# Nanobody design against a Richelia phage tail assembly protein

The target was a phage tail assembly protein from unclassified Richelia, possibly a single domain of it.

Target sequence: MITEFNFILPKGLVDVEGKIHQQGVMRLTTAKDELYVYSYHDIPPNPAYKVFTMLSRVIVRLGELTILTPELLENLFIHDLAYLREFYNRINQQGSTDIPVQCPQCGTNFKQELVLSGES

Starting nanobody, numbered sequentially along the chain: EVKLVESGGGLVQPGGSLRLSCAASGSSSIFQLVGWYRQTPGKQRDLVADITLGGSTFYGDSVKGRFTISRDNTKNTVYLQMNSLKPEDTAVYYCYGRLIYGGDYWGQGTQVTVSS

Folding the sequences together gives this model.
Amino acid sequence: MITEFNFILPKGLVDVEGKIHQQGVMRLTTAKDELYVYSYHDIPPNPAYKVFTMLSRVIVRLGELTILTPELLENLFIHDLAYLREFYNRINQQGSTDIPVQCPQCGTNFKQELVLSGES
Amino acid sequence: EVKLVESGGGLVQPGGSLRLSCAASGSSSIFQLVGWYRQTPGKQRDLVADITLGGSTFYGDSVKGRFTISRDNTKNTVYLQMNSLKPEDTAVYYCYGRLIYGGDYWGQGTQVTVSS
């Protein structure tokens, strides 16, 4: 079963030393991740910031970086952030066929979009 | 409390081999990434190799082809097979792990010395 997916950032994350980190691995998101991100409280609260919090949890490797925080990911170029959001959506749709997270009703398959618009 | 304990370091002749082990204790927590860094005096720690829970591996350029990383997820143990050792591989080797739902952890390090 494939639960991890390799990616290459179009531009790359530039760290404080000027090194560029492009190659990484993202894992499938679990319900525990969603619960954590939903309950996470930014200071001040910022619903848009939740995407960084989630990415910092599910990105397993990005280049040679050892600590991936939401604050570090703020340095992503916009193209790379858009890439990662699309990558995130695709792997969680395609890689989740073996995960019994399907609601008996088909409407709950759009939780990712609801999370972006309202966070449940 | 999670602890990472390295073993297998020591003195070896150039061209020789060593196998490092790193065992996690104190929890059944799952490491989504485990690996090895090394450090020589006065320098920053360099990534030697790492391996994800899914088996994706990365090797630093200087060790690629000579070192092999593997993990036993049931024992929470990571191994580094080091072949064709060179004097430049002399360093303290640190085990590193990132928990799937938690923080990052470092071992205390084990000395590897390659000298004739």

All structures and effects described here were predicted by computation, and none was measured experimentally.

## Trial 1: S56R

The binder's S56, in CDR2, hydrogen-bonded to target R61 through both backbone and side chain. Replacing it with arginine ranked worse than the starting design. The arginine reached target E4, N6 and V25, forming a salt bridge with E4, but gave up the bonds to R61. Those bonds probably mattered more than the new contacts.

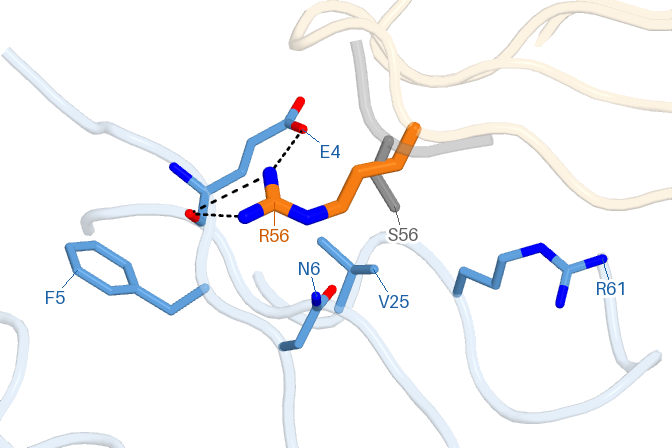
S56R beside target E4, N6, V25 and R61, with the old side chain gray, the new one orange and target residues blue. Each close-up shows one of several predicted models, with close polar atoms joined by dashes; a bond that most other predictions lack is treated as absent in the text.

## Trial 2: D50E/I51M

In CDR2, D50 formed a salt bridge with target R61, which I51 only grazed. D50E/I51M ranked far worse, and the model found no reliable binding pose. The longer glutamate may have misplaced the charge, though the methionine could also have been responsible.

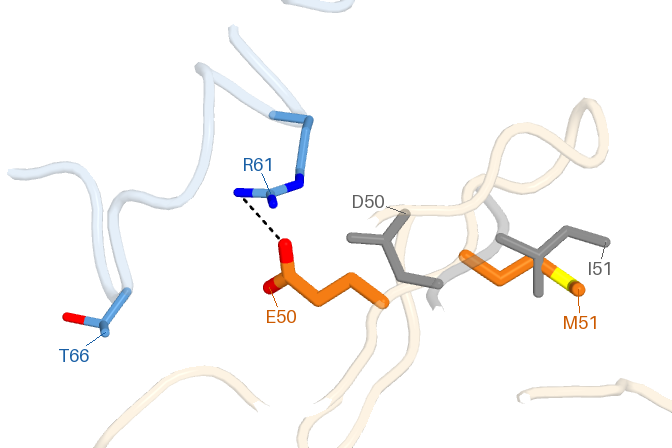
D50E/I51M with target R61 and T66.

## Trial 3: L33F/F58R

L33 in CDR1 lightly touched target V60 and R61, while F58 in CDR2 brushed R61 and E64. By the model, L33F/F58R was far less likely to bind, and its placement was uncertain. Extra bulk or a positive charge near R61 could have interfered, but neither replacement was tested alone.

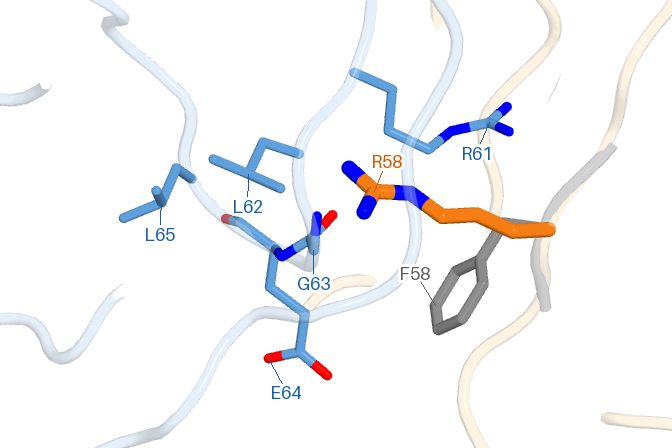
F58R, overlaid on the earlier design's pose, with target R61 and E64.

## Trial 4: R98I

R98 in CDR3 hydrogen-bonded to the backbone of target V60 and T66 and lay against L68. Isoleucine here ranked far worse and yielded no dependable complex. Its short hydrocarbon side chain cannot donate hydrogen bonds, so an anchor was probably lost.

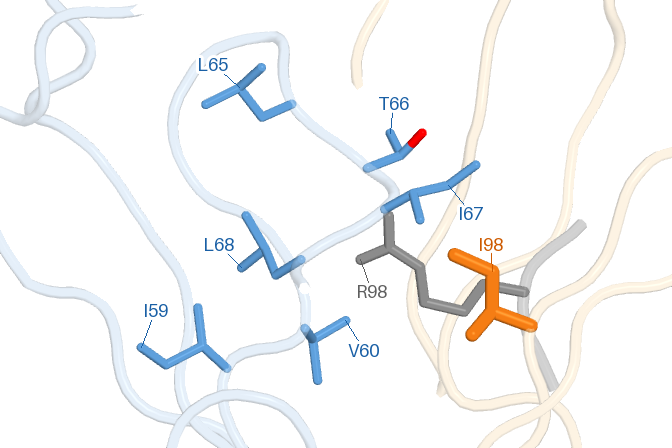
R98I near target V60, T66 and L68.

## Trial 5: Y96R/Y101K

Both tyrosines were in CDR3: Y96 contacted target T66 and bonded to its backbone, while Y101 bonded to T30 and rested against K32. Y96R/Y101K ranked worse. R96 preserved the T66 contacts, but K101 lost the T30 bond and hardly reached K32. The binder's Q32 also lost its bond to target R27. The contacts suggested position 101 as the cause, without isolating it.

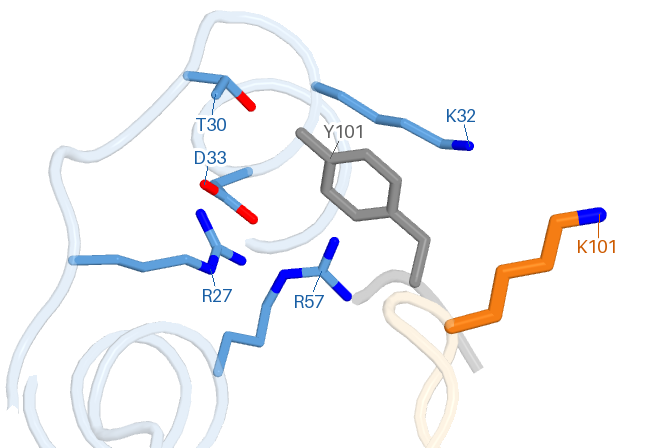
Y101K with target R27, T30 and K32.

## Trial 6: Q32F

The binder's Q32, in CDR1, hydrogen-bonded to target R27 and sat against V60. Phenylalanine made binding far less likely in the model, with no convincing pose. The ring removed a polar partner for R27 and may have been too large for the space.

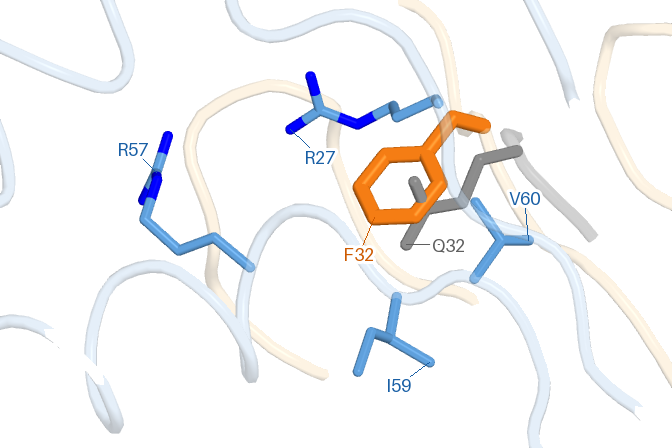
Q32F near target R27 and V60.

## Trial 7: R98L

Leucine was substituted for R98, the CDR3 residue that bonded to the target backbone at V60 and T66. The design ranked far worse and could not be placed reliably. Two differently shaped hydrophobic residues had now given the same result, suggesting a need for arginine's reach and hydrogen-bond donors.

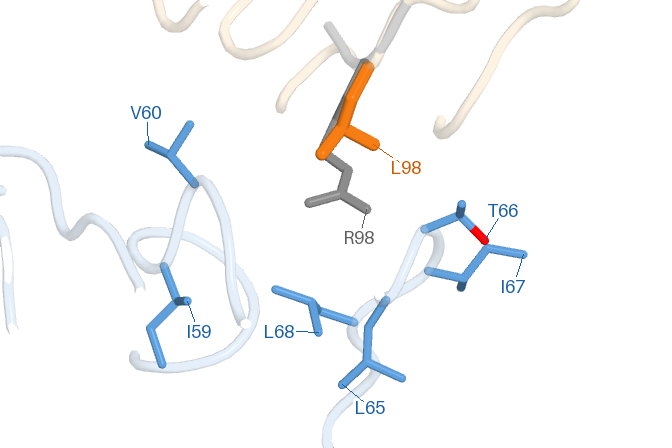
R98L, overlaid on the earlier design's pose, with target V60, T66 and L68.

## Trial 8: I100V/Y101L

In CDR3, I100 leaned on target R27, and Y101 engaged T30 and K32. With I100V/Y101L, the ranking was far worse and no trustworthy pose emerged. Leucine lacks the hydroxyl to bond with T30, and valine offers R27 less surface. Either loss could have contributed.

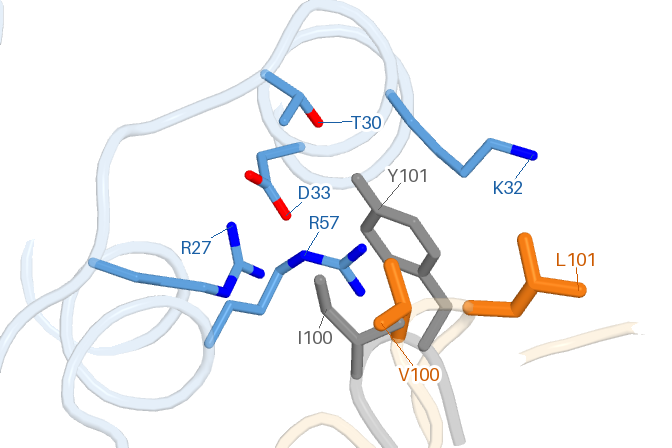
I100V/Y101L with target R27, T30 and K32.

## Trial 9: Q32L/D104A

The binder's Q32 bonded to target R27, whereas D104 in CDR3 only skimmed T66 and I67. Q32L/D104A ranked worse. Leucine still lay against R27 and V60 but made no hydrogen bond, and alanine had no consistent target contact. As with Q32F, losing a polar partner for R27 was a plausible cause, though D104A may have shared the cost.

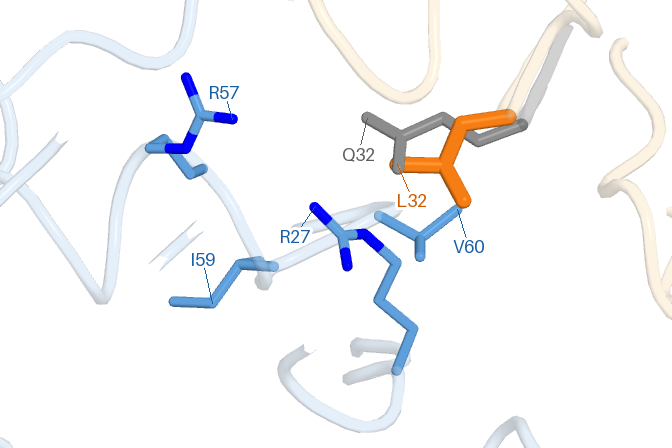
Q32L near target R27 and V60.

## Trial 10: T52V/G54I

In CDR2, the T52 side chain and G54 backbone both hydrogen-bonded to target E4, and T52 also touched V60. The model judged T52V/G54I far less likely to bind and settled on no clear pose. Valine lacks threonine's hydroxyl, and isoleucine may have strained the loop where glycine had been.

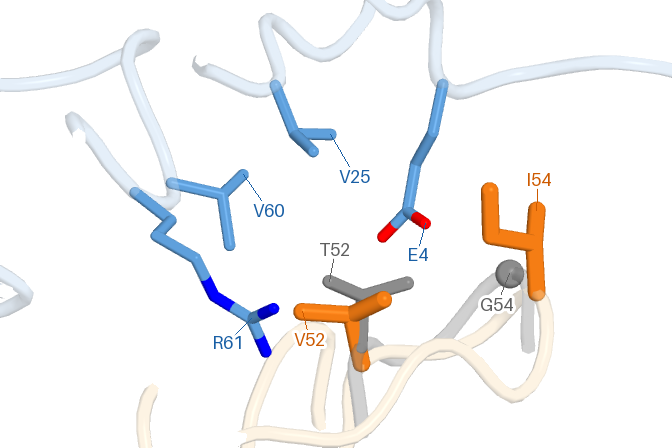
T52V/G54I with target E4, V25, V60 and R61.

## Trial 11: T57S

T57 in CDR2 made only glancing contact with target R61. Serine left the ranking about the same and was not kept. It touched R61 just as lightly, so the missing methyl group probably mattered little, despite some shifts in packing elsewhere.

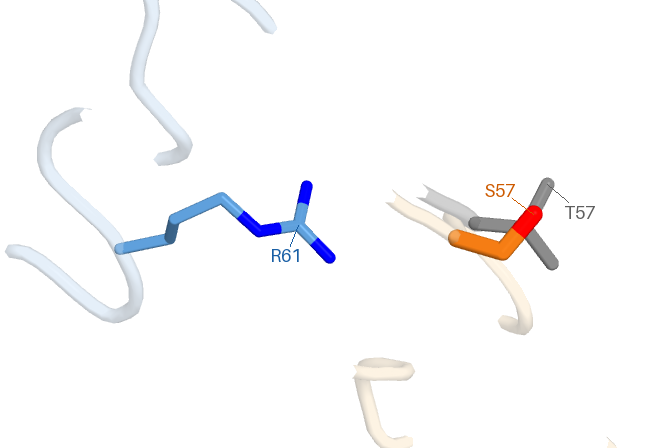
T57S beside target R61.

## Trial 12: L53A

L53 in CDR2 scarcely contacted target E4. L53A ranked better and replaced the starting design as the current lead. The alanine's backbone hydrogen-bonded to E4, and elsewhere the binder's Y37 gained a bond to target T66, while its F58 and Y101 gained packing. Trimming the side chain probably let the loop settle closer to the glutamate.

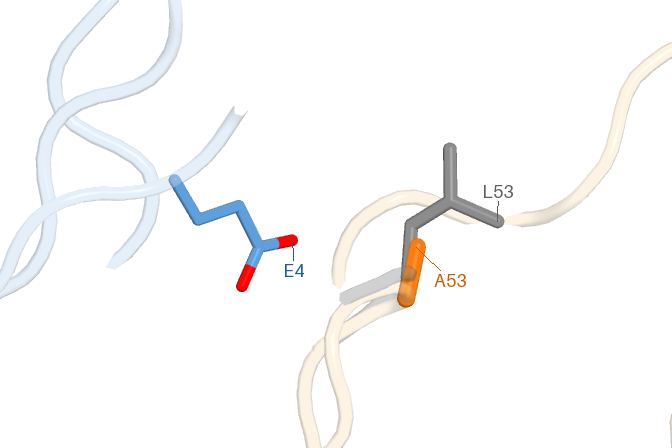
L53A beside target E4.

## Trial 13: I100K

I100 in CDR3 rested against target R27. Lysine here ranked better than the current lead, so I100K was carried forward with L53A. It kept the packing but put a positive charge close to R27. The binder's R98 gained contact with target L68, while its Y37 lost the T66 bond and its Y101 lost packing against T30. These contacts did not explain the improvement.

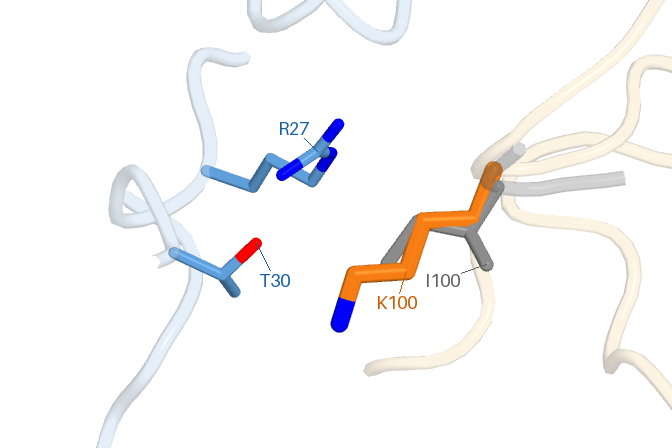
I100K with target R27 and T30.

## Trial 14: Q32D/D104Y

In the current lead, the binder's Q32 bonded to target R27 and touched V60, and its D104 lay against I67. Q32D/D104Y was more likely to bind, by the model, and both replacements were kept. D32 formed a salt bridge with R27 while still touching V60. Y104 covered I67 and bonded to the L68 backbone.

Elsewhere, the binder's K100 gained a backbone bond to R27, its Y37 regained the T66 bond, and its R98 traded the V60 backbone for that of R57. Some contacts disappeared, including binder Q44's bond to target E17. Charge pairing and the tyrosine's added contact were both plausible benefits, but could not be separated.

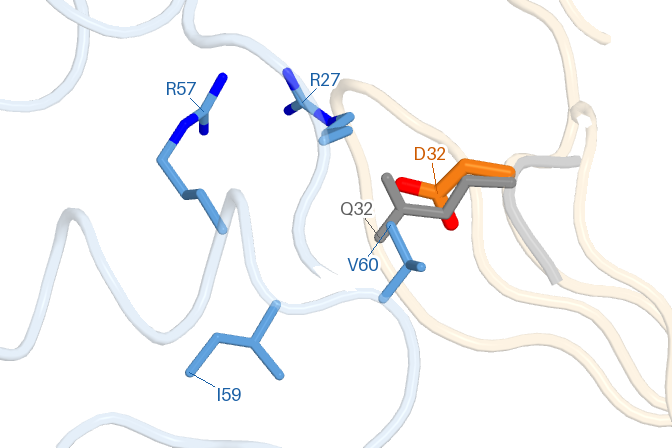
Q32D near target R27, R57 and V60.

## Trial 15: G54Y

G54 in CDR2 bonded to target E4 through its backbone. Tyrosine ranked worse than the current lead. The ring lay against target T3 and E4, but the backbone bond was gone. Added packing apparently could not make up for disturbing the loop's hold on E4.

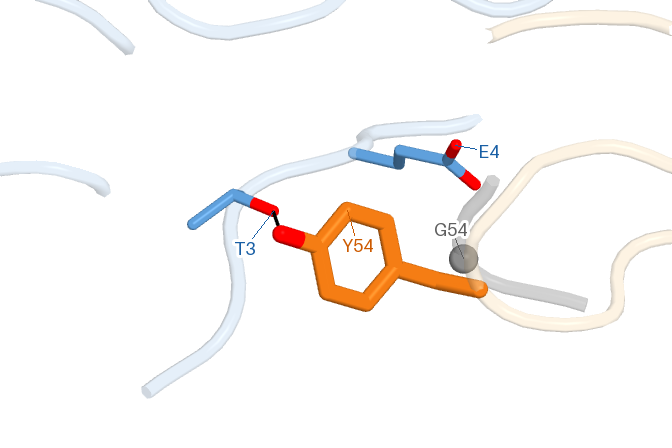
G54Y beside target T3 and E4.

## Trial 16: G54K/S56Q

The binder's G54 and S56 tied CDR2 to target E4 and R61, respectively. G54K/S56Q ranked far worse, leaving no credible pose. Each position had already ranked worse with a larger residue on its own, so this loop probably needed small ones.

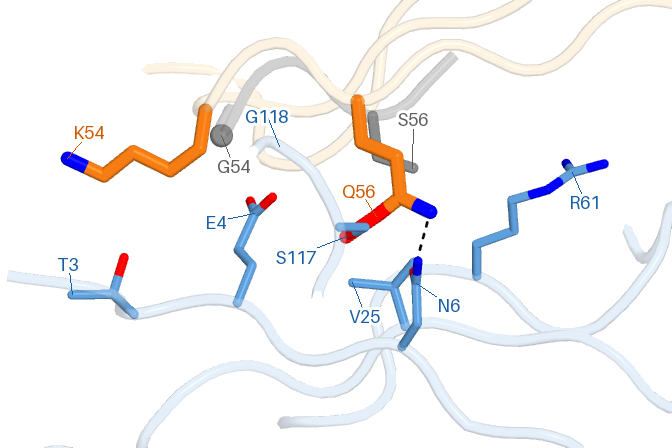
G54K/S56Q with target E4, N6, V25 and R61.

## Trial 17: T52H

T52 in CDR2 bonded to target E4 and nestled against V25 and V60. With histidine, predicted binding was far less likely, and the pose was unresolved. The ring was probably too bulky to take over from a small hydroxyl-bearing side chain.

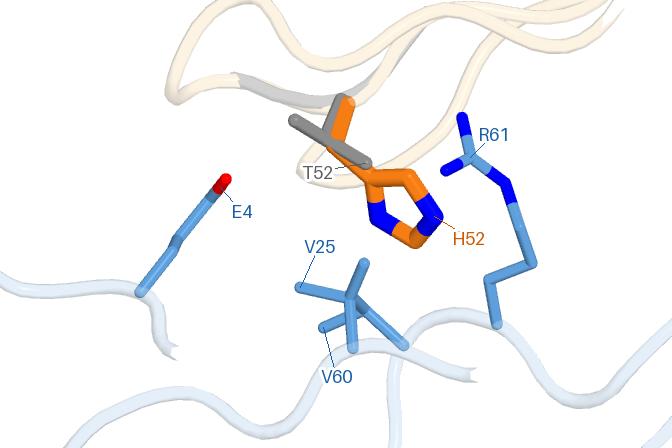
T52H, overlaid on the earlier design's pose, with target E4, V25, V60 and R61.

## The final design and what the target favors

The best design was the one from trial 14, carrying Q32D/L53A/I100K/D104Y. It ranked far better than the start, and its interface was predicted with confidence.

Final sequence: EVKLVESGGGLVQPGGSLRLSCAASGSSSIFDLVGWYRQTPGKQRDLVADITAGGSTFYGDSVKGRFTISRDNTKNTVYLQMNSLKPEDTAVYYCYGRLKYGGYYWGQGTQVTVSS

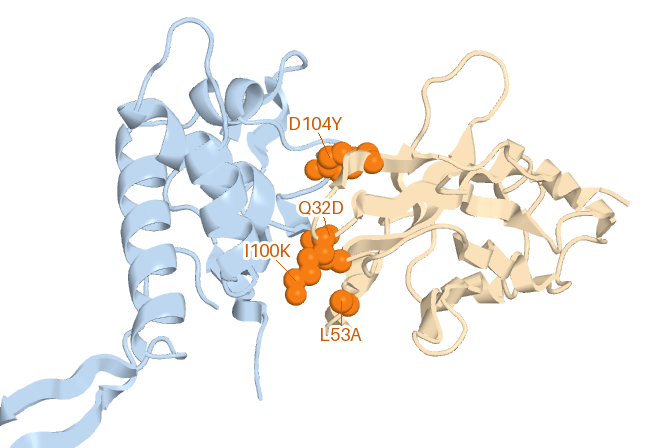
The final complex, with the target pale blue, the binder pale orange and the changed side chains as orange spheres.

The predictions favored polar partners for the charged residues on the target's strands. Target R61 was held by the binder's D50 and S56, and R27 by its D32. Target E4 suited a compact CDR2, with a hydroxyl at binder position 52 and small residues at 53 and 54 that offered backbone hydrogen bonds.

In CDR3, the model preferred arginine at 98, which finally bonded to the backbone of target S56, R57 and I59. Lysine was favored at 100 despite the nearby like charge. Tyrosines served at 101, against target T30 and K32, and at 104, against I67 and L68. The binder's Y37 and W106 covered target T66, and its L47 and F58 met E64.

The predictions argued against larger side chains at binder positions 52, 54 and 56, and against hydrophobic replacements at 32 and 98. Changes to D50 or Y101 also ranked worse, though only tested in pairs. Extra contacts were generally a poor trade when they cost an existing hydrogen bond to target E4 or R61.